Client: The target is a STAS domain-containing protein, or possibly one domain of it, and the binder is a nanobody.

Target: MTTKLAVRNPGVLELIGNVDRDTVPELWKNIQSVNFDLPEMELALDKVKRFDSAGLVMLIHLLEHAKNRKCHIMLSFVPDELKILFQLYNVESVIEKHI

Starting binder: QVQLQESGGGLVQAGGSLRLSCAASGNTDGIDWFGWYRQAPGKERELVASILGDEFTKYADSVKGRFTISRDNAKNTVYLQMNSLKPEDTAVYYCAALQFSLNFGEPYSPKIKDYWGQGTQVTVSS

What is the site like?

Consultant: It combines helices and loops, with hydrophobic residues such as Phe51, Leu56, Val57, Leu85 and Tyr89 alongside charged Arg50, Glu64 and Glu81. Numbering is sequential along each chain, not by an antibody scheme. The structures are modelled, so every binding effect is a prediction, not a measurement.

Client: The starting binder is our template. Its CDR2 residue Phe56 rests against target Ile60 and His61. Is Phe56Tyr bad news for predicted binding?

Consultant: Neither good nor bad, so the template stays. Tyrosine keeps those contacts and hydrogen-bonds to target His61 and Glu64, while binder Phe104 loses touch with target Glu81. Exposed hydrogen bonds compete with water and may add little.

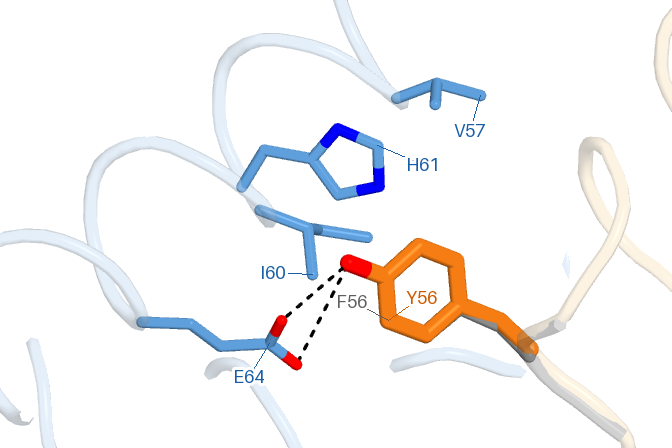
Phe56Tyr near target Ile60, His61 and Glu64, with the old side chain gray, the new one orange and target residues blue. These views use one predicted model apiece and draw its polar contacts as dashes; the text counts only contacts that most of the models share.

Client: In CDR3, Phe100 touches target Asp52, Ser53, Leu85 and Tyr89. How would you classify the effect of Phe100Tyr?

Consultant: Predicted binding decreases. No reliable pose emerges, but the added hydroxyl may be hard to accommodate.

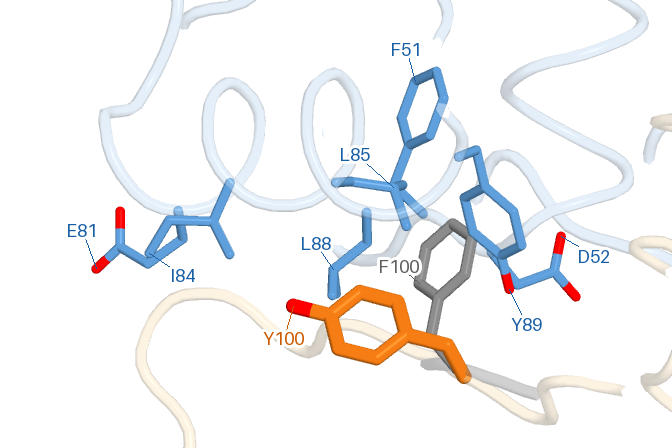
Phe100Tyr with target Asp52, Leu85 and Tyr89.

Client: Binder Leu102 contacts target Phe51, Glu81, Leu82 and Leu85, and its backbone hydrogen-bonds to that of Phe51. Is Leu102Arg a predicted improvement?

Consultant: No, a large step backward. The pose is uncertain; a long, charged side chain probably suits this mostly hydrophobic patch poorly.

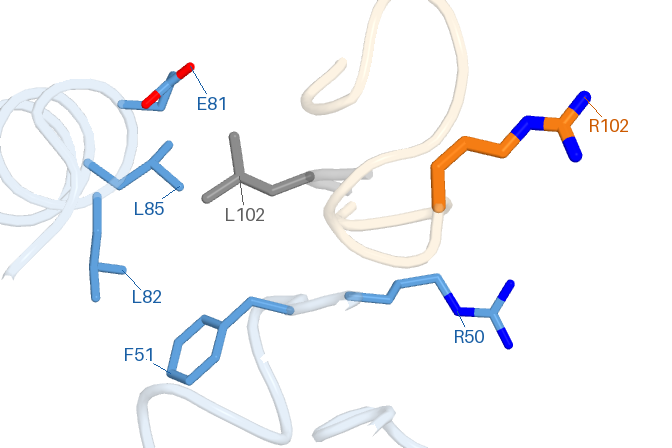
Leu102Arg laid onto the template's pose, with target Phe51, Glu81, Leu82 and Leu85.

Client: Is Phe100Leu, replacing the ring beside target Leu85 and Tyr89, bad news?

Consultant: Yes, predicted binding weakens. There is no dependable pose, but hydrophobicity alone seems insufficient to replace phenylalanine.

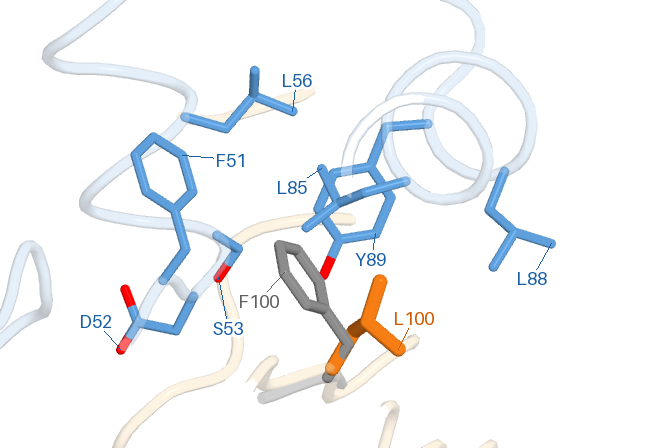
Phe100Leu with target Ser53, Leu85 and Tyr89.

Client: Leu52 in CDR2 lies against target Leu56, Val57 and Tyr89. Does Leu52Asp increase binding, decrease it or leave it unchanged?

Consultant: Predicted binding falls sharply. The design cannot be placed confidently; burying a carboxylate against these residues is probably costly.

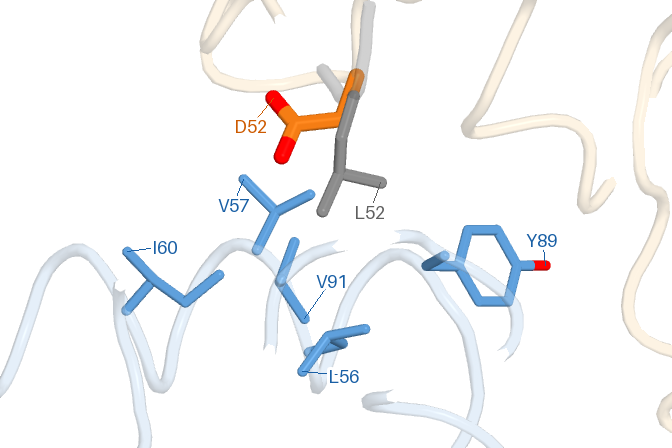
Leu52Asp laid onto the template's pose, with target Leu56, Val57 and Tyr89.

Client: Leu98 in CDR3 touches target Leu88 and Tyr89. Is Leu98Arg expected to beat the template?

Consultant: Yes, and it becomes the template. Arginine still touches Tyr89 and hydrogen-bonds to the backbone of Leu88, while its own backbone bonds to Tyr89. Its long stem plausibly preserves packing as its tip reaches a polar partner.

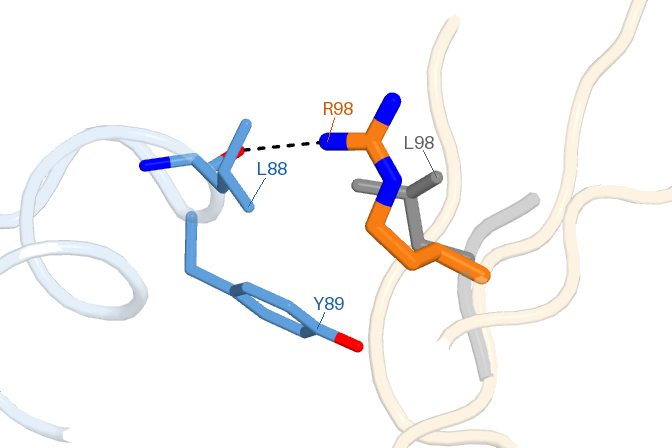
Leu98Arg with target Leu88 and Tyr89.

Client: Asn103 in CDR3 leans on target Arg50. Does Asn103Glu hurt?

Consultant: No, predicted binding is about the same, and asparagine stays. Glutamate touches Arg50 too, but no salt bridge appears despite the opposite charges.

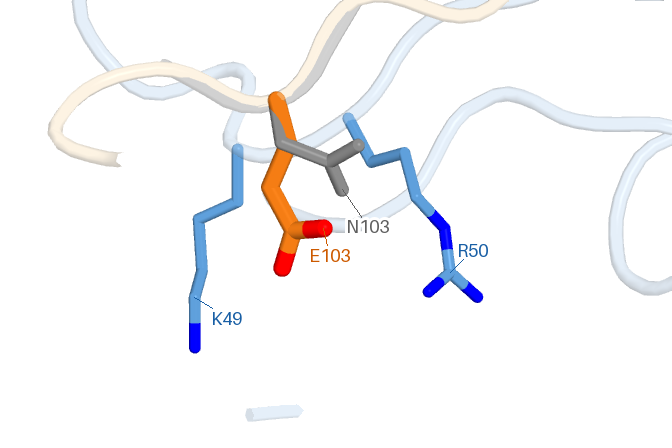
Asn103Glu with target Lys49 and Arg50.

Client: Trp33 in CDR1 touches target Tyr89, and binder Leu102 meets the patch around target Phe51. How do you classify Trp33Ile/Leu102Ser?

Consultant: Predicted binding is greatly decreased, with no trustworthy pose. Both smaller side chains may sacrifice packing, but their effects cannot be separated.

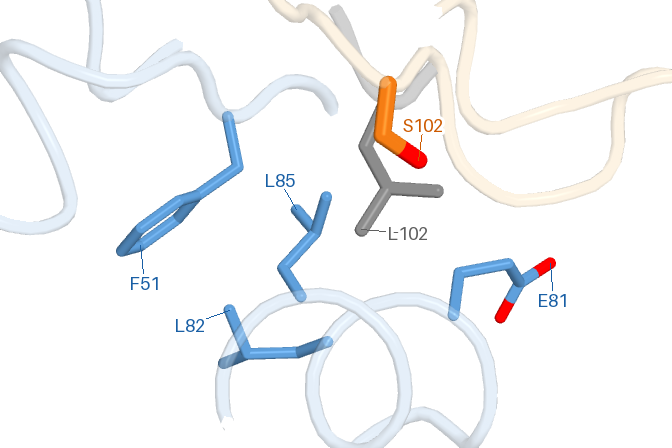
Leu102Ser with target Phe51, Glu81, Leu82 and Leu85.

Client: Binder Phe56 now touches target Ile60, His61 and Glu64. Phe104 in CDR3 touches target Val48, Lys49 and Pro79, pairing backbones with Lys49. Is Phe56Trp/Phe104Asp a predicted improvement?

Consultant: No, a major setback. The pose is unresolved; tryptophan's bulk, aspartate's charge at a nonpolar contact, or both could be responsible.

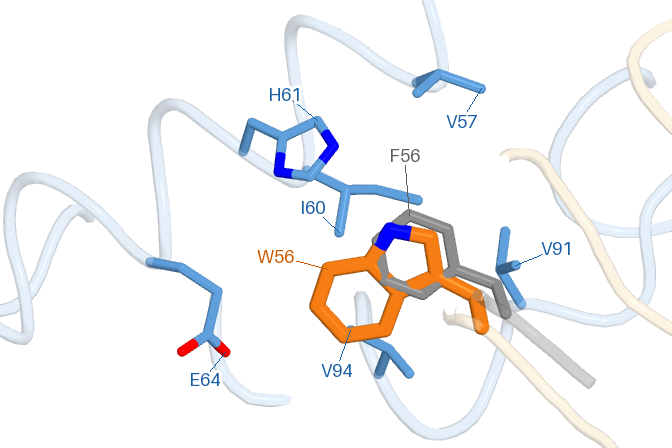
Phe56Trp with target Ile60, His61 and Glu64.

Client: Ser109 in CDR3 only grazes target Glu81. Is Ser109Lys bad news?

Consultant: Yes, predicted binding drops. Lysine finds no lasting target contact, so the contacts do not explain the loss.

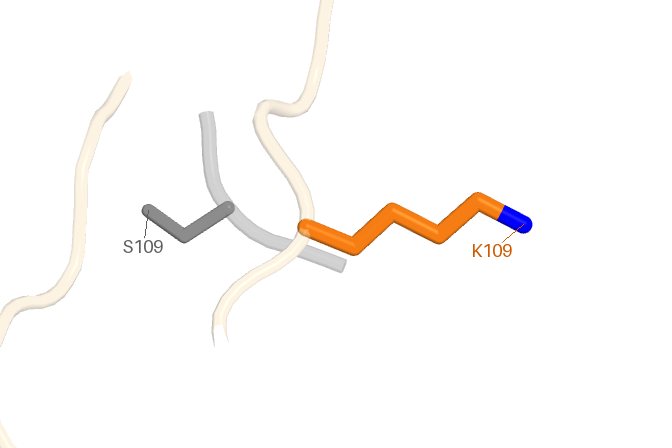
Ser109Lys, with no target residue close enough to draw.

Client: Leu102Gln/Ser109Gly changes the leucine against target Phe51 and the serine near target Glu81. Which way does binding move?

Consultant: Steeply down, in the prediction, and without a reliable pose. Losing leucine's hydrophobic surface would fit earlier designs, though glycine may also loosen the loop.

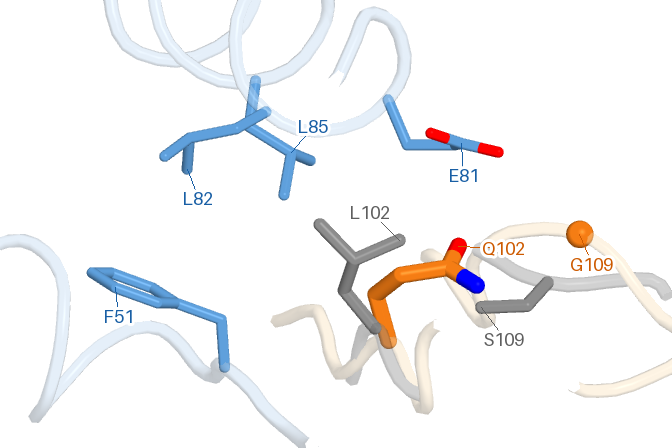
Leu102Gln/Ser109Gly with target Phe51, Glu81, Leu82 and Leu85.

Client: Binder Ser101 brushes target Arg50, Phe51 and Asp52, next to that same leucine. Is Ser101Thr/Leu102His expected to improve on the template?

Consultant: No, a step backward. Threonine contacts Arg50. Histidine keeps the backbone bond to target Phe51 and touches Glu81, but no longer packs against Phe51, Leu82 or Leu85, which may explain the pair's decline.

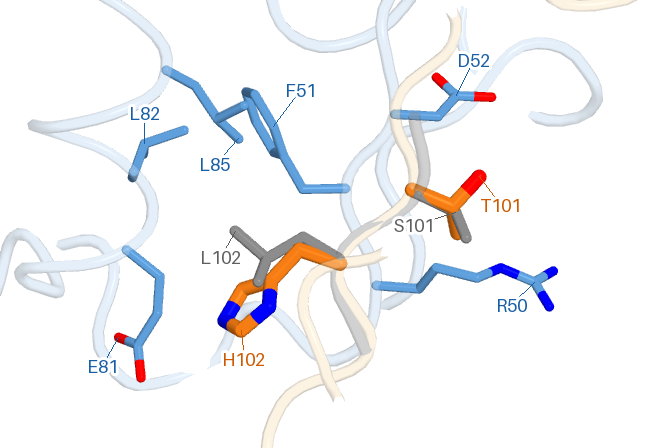
Ser101Thr/Leu102His with target Arg50, Phe51, Glu81 and Leu85.

Client: Phe56Tyr/Phe100Gly alters the ring beside target His61 and removes the one between target Ser53 and Tyr89. Is that bad news?

Consultant: Neither good nor bad for predicted binding, so the template stays. Tyrosine hydrogen-bonds to target His61 and Glu64, and glycine's backbone to Tyr89, while binder Arg98 loses its bond to Tyr89. Neighboring contacts shift too, so the loop may compensate for the missing ring.

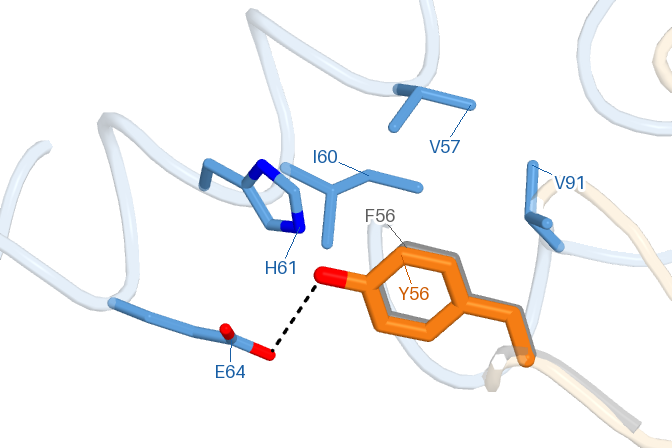
Phe56Tyr with target Ile60, His61 and Glu64.

Client: Phe56Tyr/Pro110Leu combines that substitution near target His61 with one in CDR3, where proline touches target Glu81. How do you classify it?

Consultant: Predicted binding is greatly increased, and this becomes the template. Tyrosine makes the same hydrogen bonds, and leucine reaches target Leu85 as well as Glu81. Binder Tyr108 gains a hydrogen bond to Glu81, while binder Leu102 leaves target Leu82 and Leu85. Since Phe56Tyr alone is neutral on the starting template, repacking around leucine is a plausible cause, but no design isolates it.

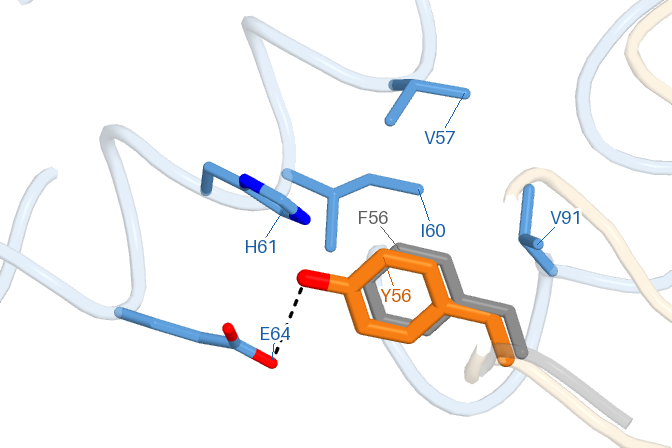
Phe56Tyr with target Val57, Ile60, His61 and Glu64.

Client: Is Asn103Met, at the contact with target Arg50, a predicted improvement?

Consultant: No, a step backward. Methionine still touches Arg50, and nearby packing grows, but hydrogen bonds from binder Phe100 to target Tyr89 and binder Tyr108 to target Glu81 disappear. That may be a poor trade.

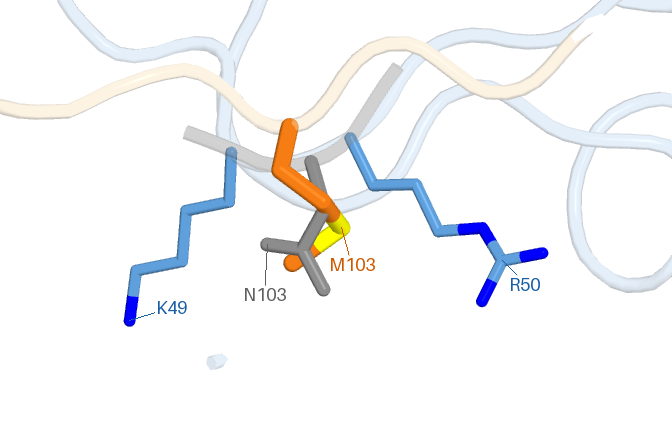
Asn103Met with target Lys49 and Arg50.

Client: Gln99 in CDR3 scarcely reaches target Tyr89, while binder Phe104 now touches target Lys49 and Pro79. Is Gln99Glu/Phe104Leu bad news?

Consultant: No, good news for predicted binding, and both enter the template. Glutamate remains marginal; leucine keeps those contacts and the Lys49 backbone bond and adds target Val48. It may fit more neatly, though neither substitution can take sole credit.

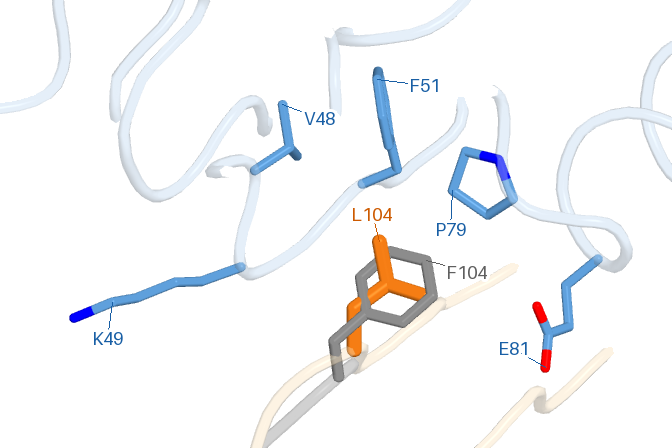
Phe104Leu with target Val48, Lys49 and Pro79.

Client: How does Asn103Thr, replacing the asparagine against target Arg50, affect binding?

Consultant: Predicted binding decreases. Threonine retains that contact and the neighboring binder leucines gain packing, so the contacts offer no clear explanation.

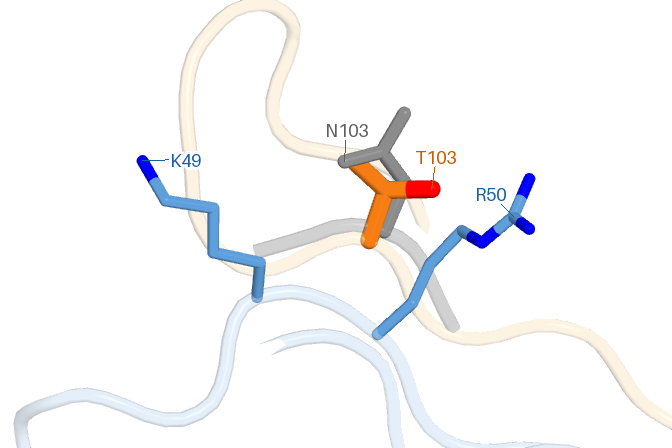
Asn103Thr with target Lys49 and Arg50.

Client: Which design is best overall?

Consultant: The one carrying Phe56Tyr/Leu98Arg/Gln99Glu/Phe104Leu/Pro110Leu. It is predicted to bind far better than the start, with a confidently modelled interface.

Its sequence: QVQLQESGGGLVQAGGSLRLSCAASGNTDGIDWFGWYRQAPGKERELVASILGDEYTKYADSVKGRFTISRDNAKNTVYLQMNSLKPEDTAVYYCAAREFSLNLGEPYSLKIKDYWGQGTQVTVSS

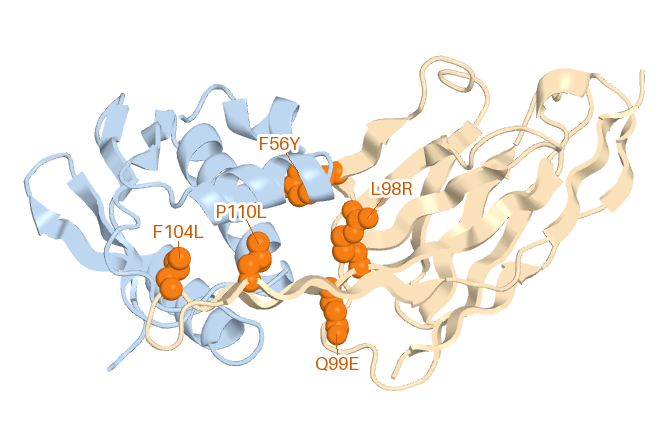
The final complex, target pale blue and binder pale orange, with side chains that differ from the start as orange spheres.

Client: What does this target want from a binder?

Consultant: The predictions favor hydrophobic packing supported by backbone hydrogen bonds. Binder Leu52 covers target Leu56 and Val57, while binder Leu102 and Leu104 pack against target Phe51 and Lys49 and pair with their backbones. Binder Trp33, Arg98 and Phe100 gather around target Tyr89, with arginine also bonding to the target's Leu88 backbone. At binder position 100, phenylalanine beats tyrosine and leucine, although glycine is tolerated alongside Tyr56.

They also favor binder Tyr56 and Leu110 together, facing target Glu64 and Leu85 respectively, and binder Glu99 together with Leu104. Beside target Arg50, binder position 103 does better with asparagine, or glutamate on an earlier template, than with methionine or threonine. The predictions argue against aspartate at binder position 52, charged or polar replacements at 102, lysine at 109 and the Phe56Trp/Phe104Asp pair.